Mutations in a minibinder against a gammaproteobacterial DNA-binding protein

The target was a DNA-binding protein from Gammaproteobacteria, possibly just one domain of it.

Target sequence: MELIEDRAKLLIKKAGIDNLARSSKIGNSRWKAVLYKGVRMSTNELEVVKKLYPQYSLWLICGDIAPETGQTSPQYDEVNSKLDSHAEG

Starting binder sequence: SNEEDLVDALGVILGGESRATVTRVAKLVVEKVRAEEAKGPLSDKEFDETASISIFEVIDELGVEVDYDALPPDAVNEAVLRIFNVVN

In silico complex, binder last:
């Protein structure tokens, strides 16, 4: 079963630990503990990740997307960035 | 010994660092964890946080470069277990 923490870890890897440490009060070693030891996330880490990627808020918490509202996932954006043809859309 | 097992586990994390350097990391990590335990008992979850954070902090403080994404999946878990055995 994929958990909120699993989706959050994907976003932590996407953002990069150094970026997260610079953009929050949560230190480098704490982010590493989440990723490389698997310590339990707090809501503090989740808030940082959600604020950095507001377009993924629904996906992060629920595992769902609603692209018509602007709520997507990293996988959705990856596919659609490759298919994006601005000329007709 | 428990200490030798910890040095071995940290050696996996630290890769090509000398055993003297790995031993220094081990000593500093144990010192950090014991300092936290002196403040009061740690739950299992608090211990995992404290021990892993201590590992990462000491590595950063000493300037050792580690490619964490290349480590065996349980390398940090093993080191935390060995810290537990040394301090308890």
């Amino acid at each position: 079963m994929e958990l909120i923490e699993d989706r959050a870890k994907l976003l932590i890897k996407k953002a990069g630990i150094d970026n997260l440490a610079r953009s929050s009060k949560i230190g480098n070693s704490r982010w590493k503990a989440v990723l490389y030891k698997g310590v339990r996330m707090s809501t503090n880490e989740l808030e940082v990740v959600k604020k950095l990627y507001p377009q993924y808020s629904l996906w992060l918490i629920c595992g769902d997307i609603a692209p018509e509202t602007g709520q997507t996932s990293p996988q959705y954006d990856e596919v659609n960035s490759k298919l994006d043809s601005h000329a007709e859309g | 010994s428990n200490e030798e097992d910890l040095v071995d586990a940290l050696g996996v994390i630290l890769g090509g660092e000398s055993r003297a350097t790995v031993t220094r990391v081990a000593k500093l990590v144990v010192e950090k964890v014991r300092a936290e335990e002196a403040k009061g008992p740690l739950s299992d979850k608090e211990f995992d946080e404290t021990a892993s954070i201590s590992i990462f902090e000491v590595i950063d403080e000493l300037g050792v470069e580690v490619d964490y994404d290349a480590l065996p999946p349980d390398a940090v878990n093993e080191a935390v277990l060995r810290i537990f055995n040394v301090v308890n």

All structures and binding effects described here came from computation, and none was measured.

The binder variant carrying p.Glu49Gln and p.Phe56Ile lost much of its predicted affinity relative to its parent, the starting design. Both positions lay on binder helix 3. Glu49 had formed a salt bridge with target Arg30 and rested against Val39, while Phe56 had covered target Ser29, Lys32 and Ala33. The variant could not be placed reliably on the target. Removing a charge and shrinking an aromatic side chain could each have contributed.

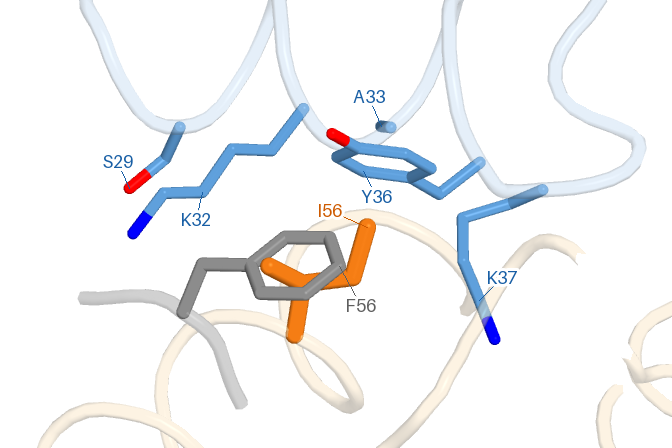
The p.Phe56Ile site near target Ser29, Lys32, Ala33, Tyr36 and Lys37, with the old side chain gray, the new one orange and target residues blue. Throughout, dashed lines are the polar contacts of just the one model drawn; only those that persist from model to model count as bonds in the text.

With p.Glu49Met alone, predicted affinity fell, and the binding arrangement was again uncertain. Methionine offered similar reach and a nonpolar surface but could not pair with target Arg30, which suggested that the carboxylate mattered here.

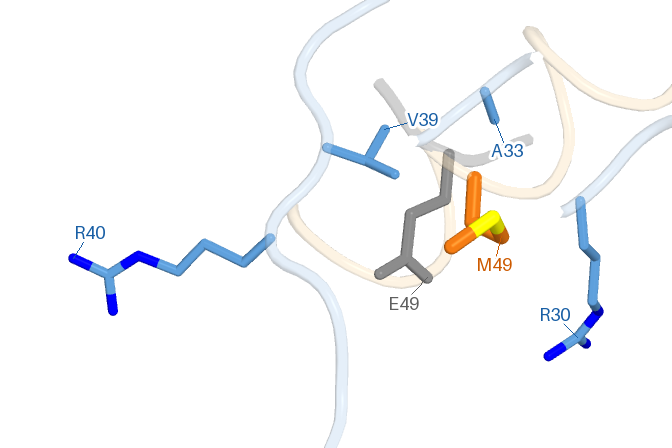
The p.Glu49Met site with target Arg30, Ala33, Val39 and Arg40.

Introducing p.Lys45Glu raised predicted binding. Lys45, on binder helix 3, had lain against Arg40 in a target loop, putting like charges close together. Glutamate formed a salt bridge with that arginine, so the gain probably came from turning repulsion into attraction. This variant became the parent.

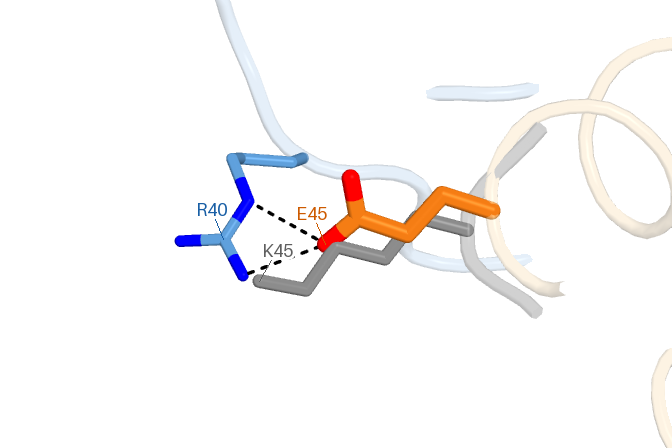
The p.Lys45Glu site with target Arg40.

For predicted binding, the combination of p.Glu45Tyr, p.Glu49Val and p.Phe56Tyr was very harmful. No dependable complex emerged. The mutations removed the acids paired with target Arg40 and Arg30 and added a hydroxyl to the ring lying over Ser29, Lys32 and Ala33. Lost charge pairing was a plausible cause, although the effects could not be separated.

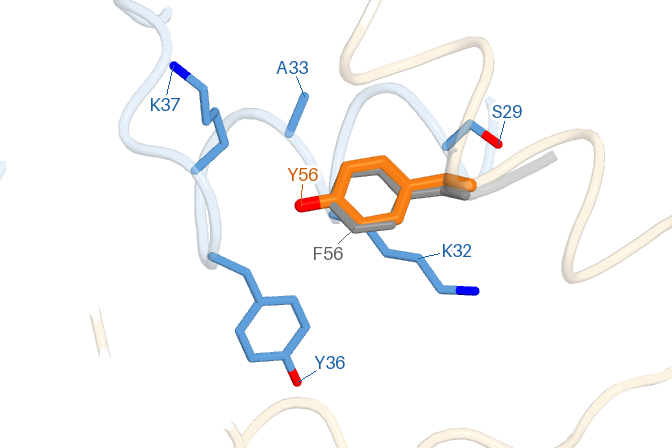
The p.Phe56Tyr site with target Ser29, Lys32, Ala33, Tyr36 and Lys37.

The p.Val30Ile variant was compared with the parent, and its predicted binding was about equivalent. Neither side chain made lasting contact with the target from this position on binder helix 2. The mutation was not kept.

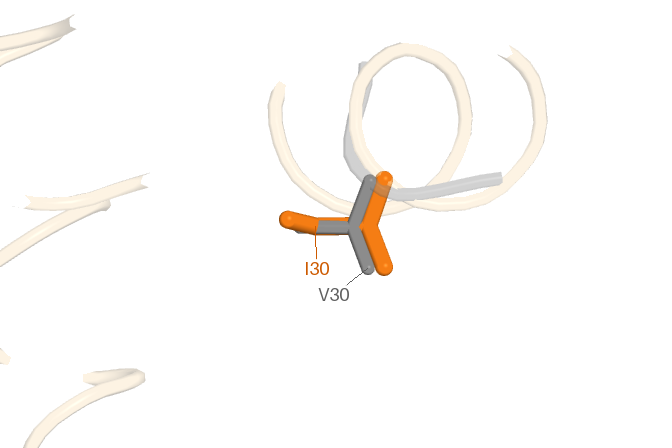
The p.Val30Ile site, with no target residue near enough to draw.

The variant with p.Phe56Tyr, p.Glu57Asp and p.Tyr68Asn lost a great deal of predicted affinity. Its position on the target was unresolved. In the parent, binder Phe56 and the loop residue Tyr68 had both leaned on target Lys32, with Tyr68 also meeting Tyr36, while Glu57 only grazed Ser29. Altering both rings may have disrupted this shared patch, but no single mutation could be blamed.

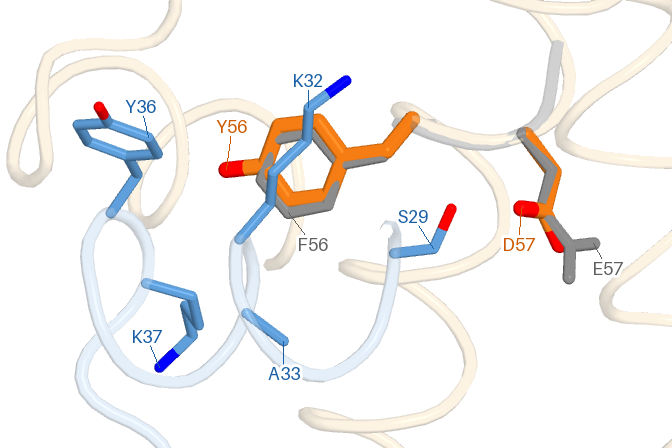
The p.Phe56Tyr and p.Glu57Asp sites, overlaid on the parent's pose, with target Ser29, Lys32, Ala33, Tyr36 and Lys37.

With p.Glu49Asp and p.Val76Ile, predicted affinity fell sharply, leaving no trustworthy model of the complex. Aspartate kept the charge but may have been too short to reach target Arg30. Isoleucine added branched bulk on binder helix 4, where valine had fitted against target Tyr36 and Lys37. Either seemingly conservative change could have been responsible.

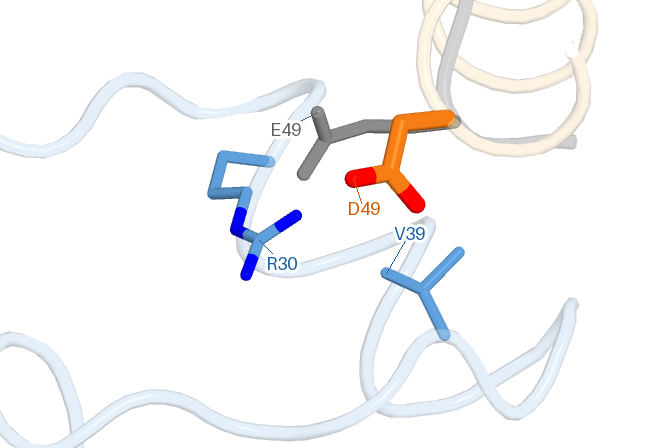
The p.Glu49Asp site with target Arg30 and Val39.

Introducing p.Asn77Ser left predicted binding essentially intact. Asn77, on binder helix 4, had hydrogen-bonded to target Lys37. Serine still touched the lysine but lost that bond, and binder Ile53 lost contact with target Arg30. The hydrogen bond therefore seemed dispensable. The parent was retained.

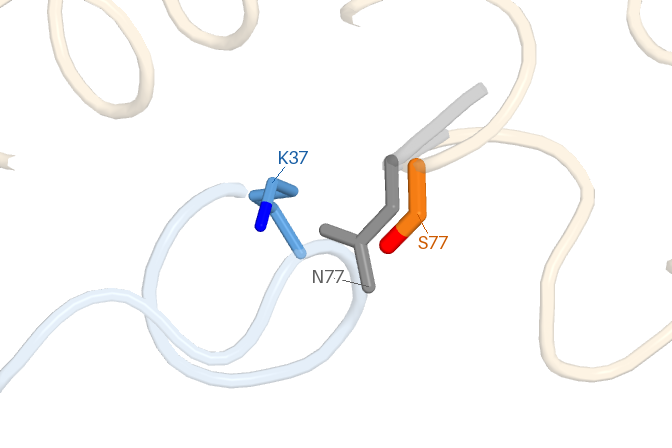
The p.Asn77Ser site with target Lys37.

For predicted binding, p.Glu45Gly, p.Glu49Gln and p.Tyr68Trp together were harmful. The binder settled in a different orientation. Gly45 had no steady partner, Gln49 lay against target Tyr36, and the salt bridges from these positions to Arg40 and Arg30 were gone. Binder Trp68 met target Ala33, Lys37 and Val39 instead of Lys32 and Tyr36. The new contacts apparently did not make up for those lost.

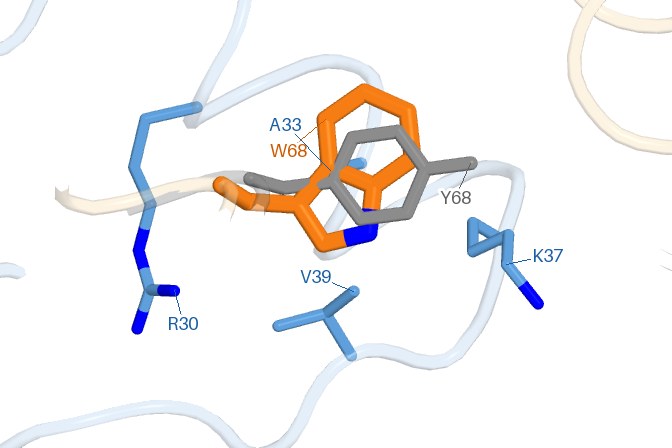
The p.Tyr68Trp site, with the parent overlaid on the new pose, near target Arg30, Ala33, Lys37 and Val39.

The p.Tyr68Met variant was weighed against the parent, and its predicted binding was far worse. No convincing placement was found. Tyrosine had presented a broad, rigid face to target Lys32 and Tyr36, which flexible methionine probably could not reproduce. This single change suggested that hydrophobicity alone was insufficient in the binder loop.

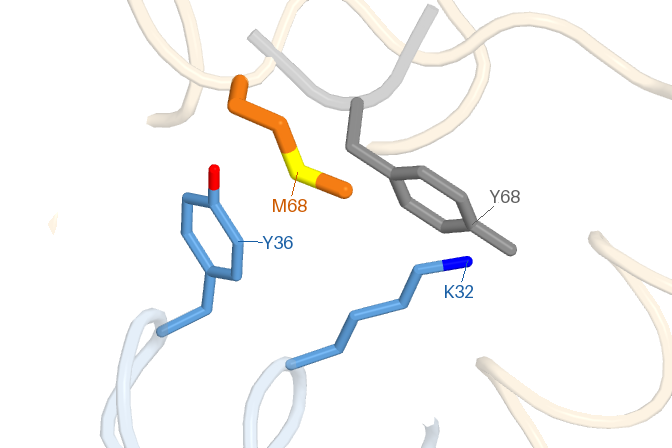
The p.Tyr68Met site with target Lys32 and Tyr36.

The variant combining p.Glu45Tyr and p.Asp48Tyr lost much of its predicted affinity. Its binding mode was unclear. The two helix 3 acids had formed salt bridges with target Arg40 and Lys37, respectively. Aromatic rings can associate with cations, but here they appeared to be poor substitutes, whether through lost charge or added bulk.

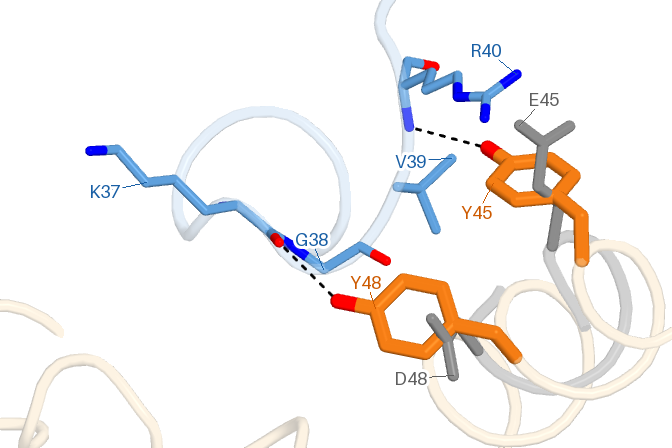
The p.Asp48Tyr and p.Glu45Tyr sites with target Lys37, Gly38, Val39 and Arg40.

With p.Asp60Ile, predicted affinity dropped steeply, and the binder no longer docked with any certainty. In the parent, Asp60 on helix 3 had formed a salt bridge with target Lys32. Isoleucine could not balance the lysine's charge, which pointed to this pairing as an important anchor.

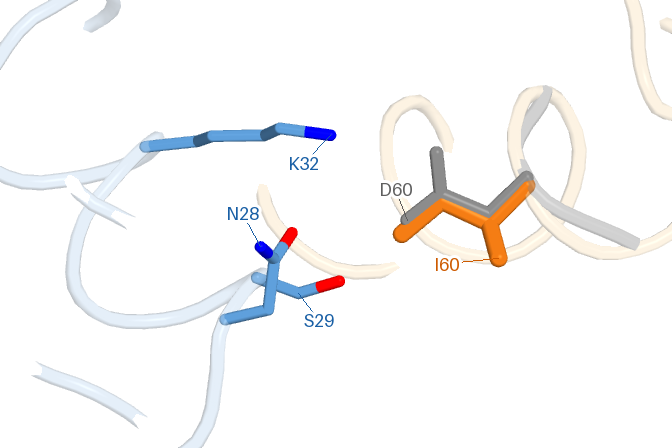
The p.Asp60Ile site, overlaid on the parent's pose, with target Asn28, Ser29 and Lys32.

Introducing p.Ala35Glu, p.Glu57Lys and p.Asp74Asn greatly lowered predicted binding. Binder position 35 stayed clear of the target, position 57 lost its faint contact with target Ser29, and the new loop residue Asn74 brushed that serine. These small contact changes did not explain the loss. A net shift toward positive charge, facing a basic site, was one possibility.

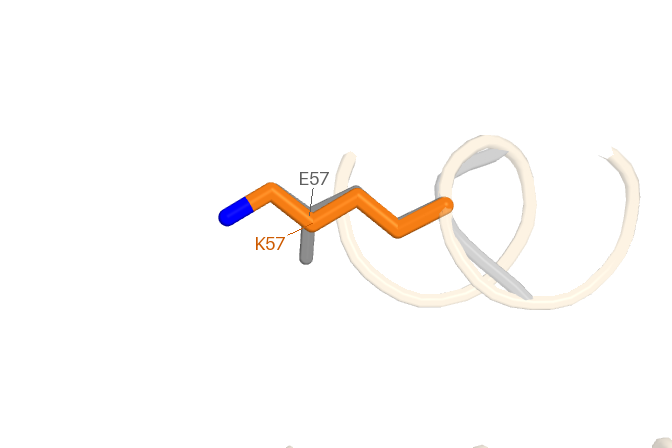
The p.Glu57Lys site, with the parent overlaid on the new pose and no target residue near enough to draw.

For predicted binding, p.Leu28Arg with p.Asn77Ser was largely inconsequential. Position 28, on binder helix 2, did not engage the target before or after. Ser77 again stayed against target Lys37 without the hydrogen bond, in line with its earlier behavior. The parent stood.

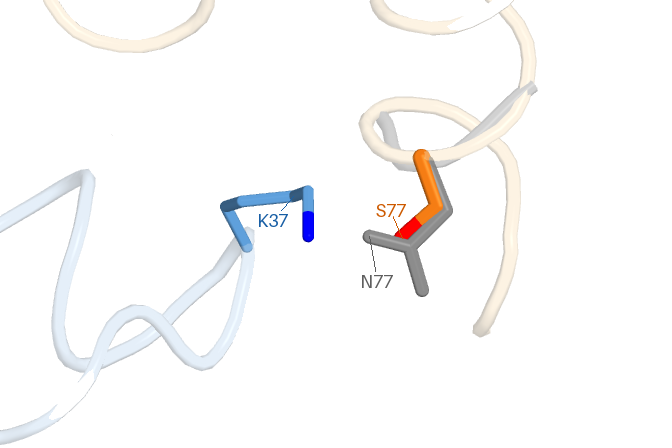
The p.Asn77Ser site with target Lys37.

The p.Glu37Val variant was set against the parent, and its predicted binding was roughly the same. This binder helix 2 position had no persistent target contact with either residue, so an acid away from the interface seemed expendable. The mutation was not adopted.

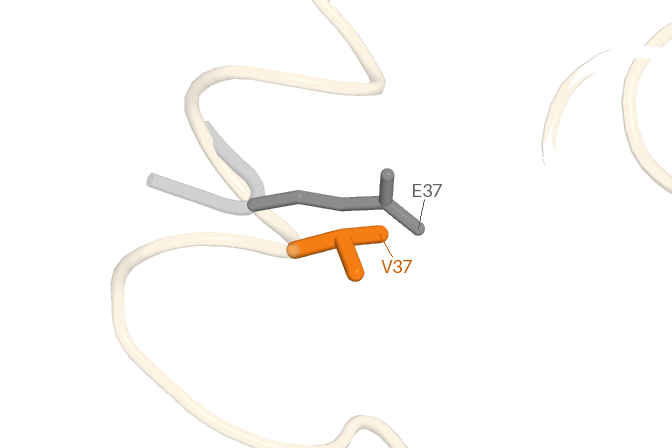
The p.Glu37Val site, with no target residue near enough to draw.

The variant with p.Val58Ala, p.Asn77Ser and p.Arg82Gln gained predicted affinity. Ser77 touched target Lys37 as before, while binder positions 58 and 82, on helices 3 and 4, made no steady target contact. Elsewhere, binder Phe56 gained contact with target Tyr36, Asp69 and Val76 lost theirs, and Asp48 packed less closely with Lys37. Since p.Asn77Ser had been neutral alone, the other mutations probably contributed, perhaps through adjusted helix packing or reduced positive charge. The contacts did not settle the cause. All three mutations passed into the new parent.

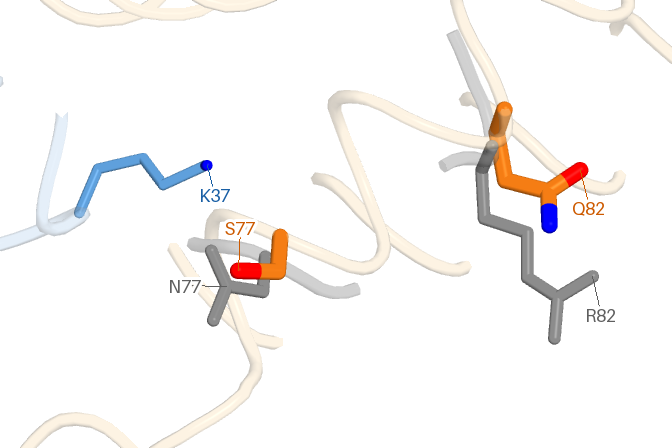
The p.Asn77Ser and p.Arg82Gln sites with target Lys37.

With p.Ser52Gln, predicted affinity fell heavily, and no credible bound arrangement remained. Ser52 had sat directly against target Lys37 from the middle of binder helix 3. The longer glutamine probably crowded a spot with room only for a small side chain.

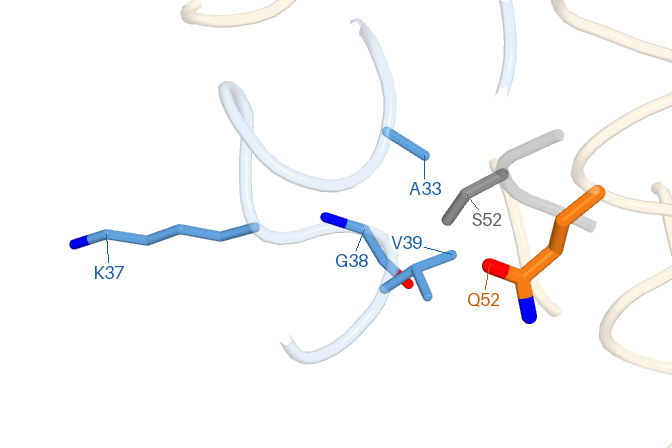
The p.Ser52Gln site with target Ala33, Lys37, Gly38 and Val39.

Introducing p.Val76Met and p.Ser77Ala raised predicted binding. Methionine maintained valine's contact with target Lys37, alanine touched the lysine only lightly, and binder Val80 regained the contact it had made with it in the starting design. Helix 4 may have offered a better nonpolar surface for the lysine's hydrocarbon stem, though neither mutation was tested alone. Both were carried into the new parent.

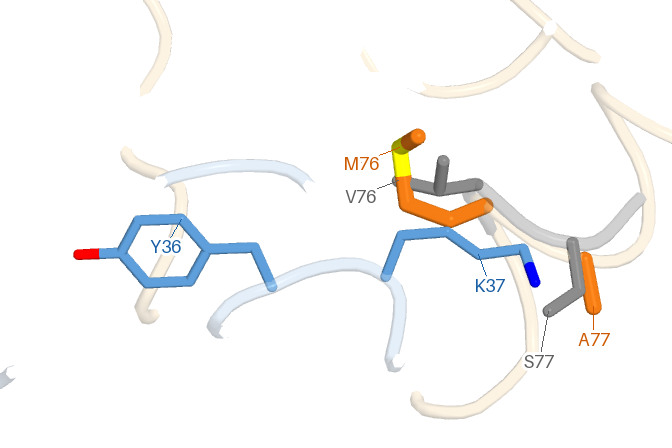
The p.Val76Met and p.Ser77Ala sites with target Tyr36 and Lys37.

For predicted binding, p.Ile53Pro, p.Asp60Met and p.Met76Tyr together were severely harmful. The complex could not be modelled with confidence. Proline risked distorting binder helix 3 where Ile53 had met target Arg30, Met60 removed the acid paired with Lys32, and Tyr76 put a bulky ring beside Lys37. The result agreed with the earlier loss at position 60 without isolating a cause.

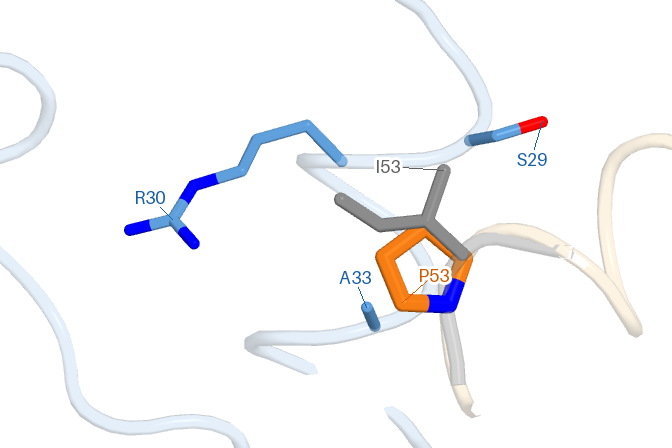
The p.Ile53Pro site, overlaid on the parent's pose, with target Ser29, Arg30 and Ala33.

The best design was thus the parent formed by adding p.Val76Met and p.Ser77Ala. Relative to the start it carried p.Lys45Glu, p.Val58Ala, p.Val76Met, p.Asn77Ala and p.Arg82Gln. Its predicted binding was far better, and its interface was modelled with confidence.

Final binder sequence: SNEEDLVDALGVILGGESRATVTRVAKLVVEKVRAEEAKGPLSDEEFDETASISIFEAIDELGVEVDYDALPPDAMAEAVLQIFNVVN

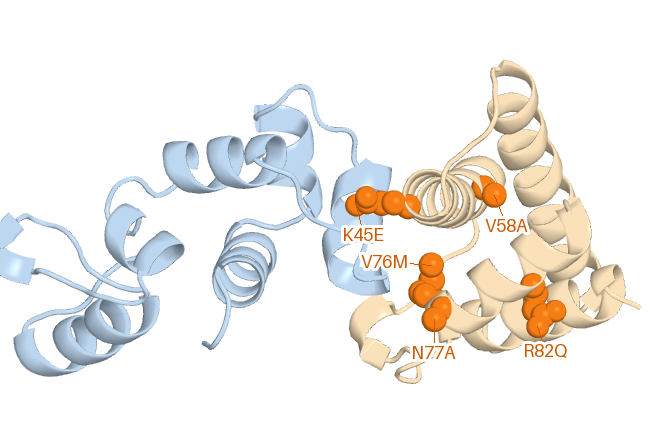
The whole final complex, with the target pale blue, the binder pale orange and side chains differing from the start as orange spheres.

Overall, the predictions favored a row of acids on binder helix 3 matched to the target's basic residues: Glu45 with Arg40, Asp48 with Lys37, Glu49 with Arg30 and Asp60 with Lys32. Single mutations supported the charges at positions 45, 49 and 60, whereas Asp48 was changed only in combination. They also favored keeping binder Phe56 over target Ser29, Lys32, Ala33 and Tyr36, and Tyr68 against Lys32 and Tyr36, with the evidence more direct for Tyr68. Binder Ile53 lay against target Arg30, and Glu57 made a backbone hydrogen bond with Ser29.

Around target Lys37, the predictions preferred a small binder residue at 52 and nonpolar Met76 and Val80, with no need for a hydrogen bond from 77. The mutations tried at binder positions 28, 30 and 37 made little difference. The predictions argued against placing a positive charge opposite target Arg40, replacing the paired acids with neutral residues, enlarging binder Ser52 or giving up the ring of binder Tyr68.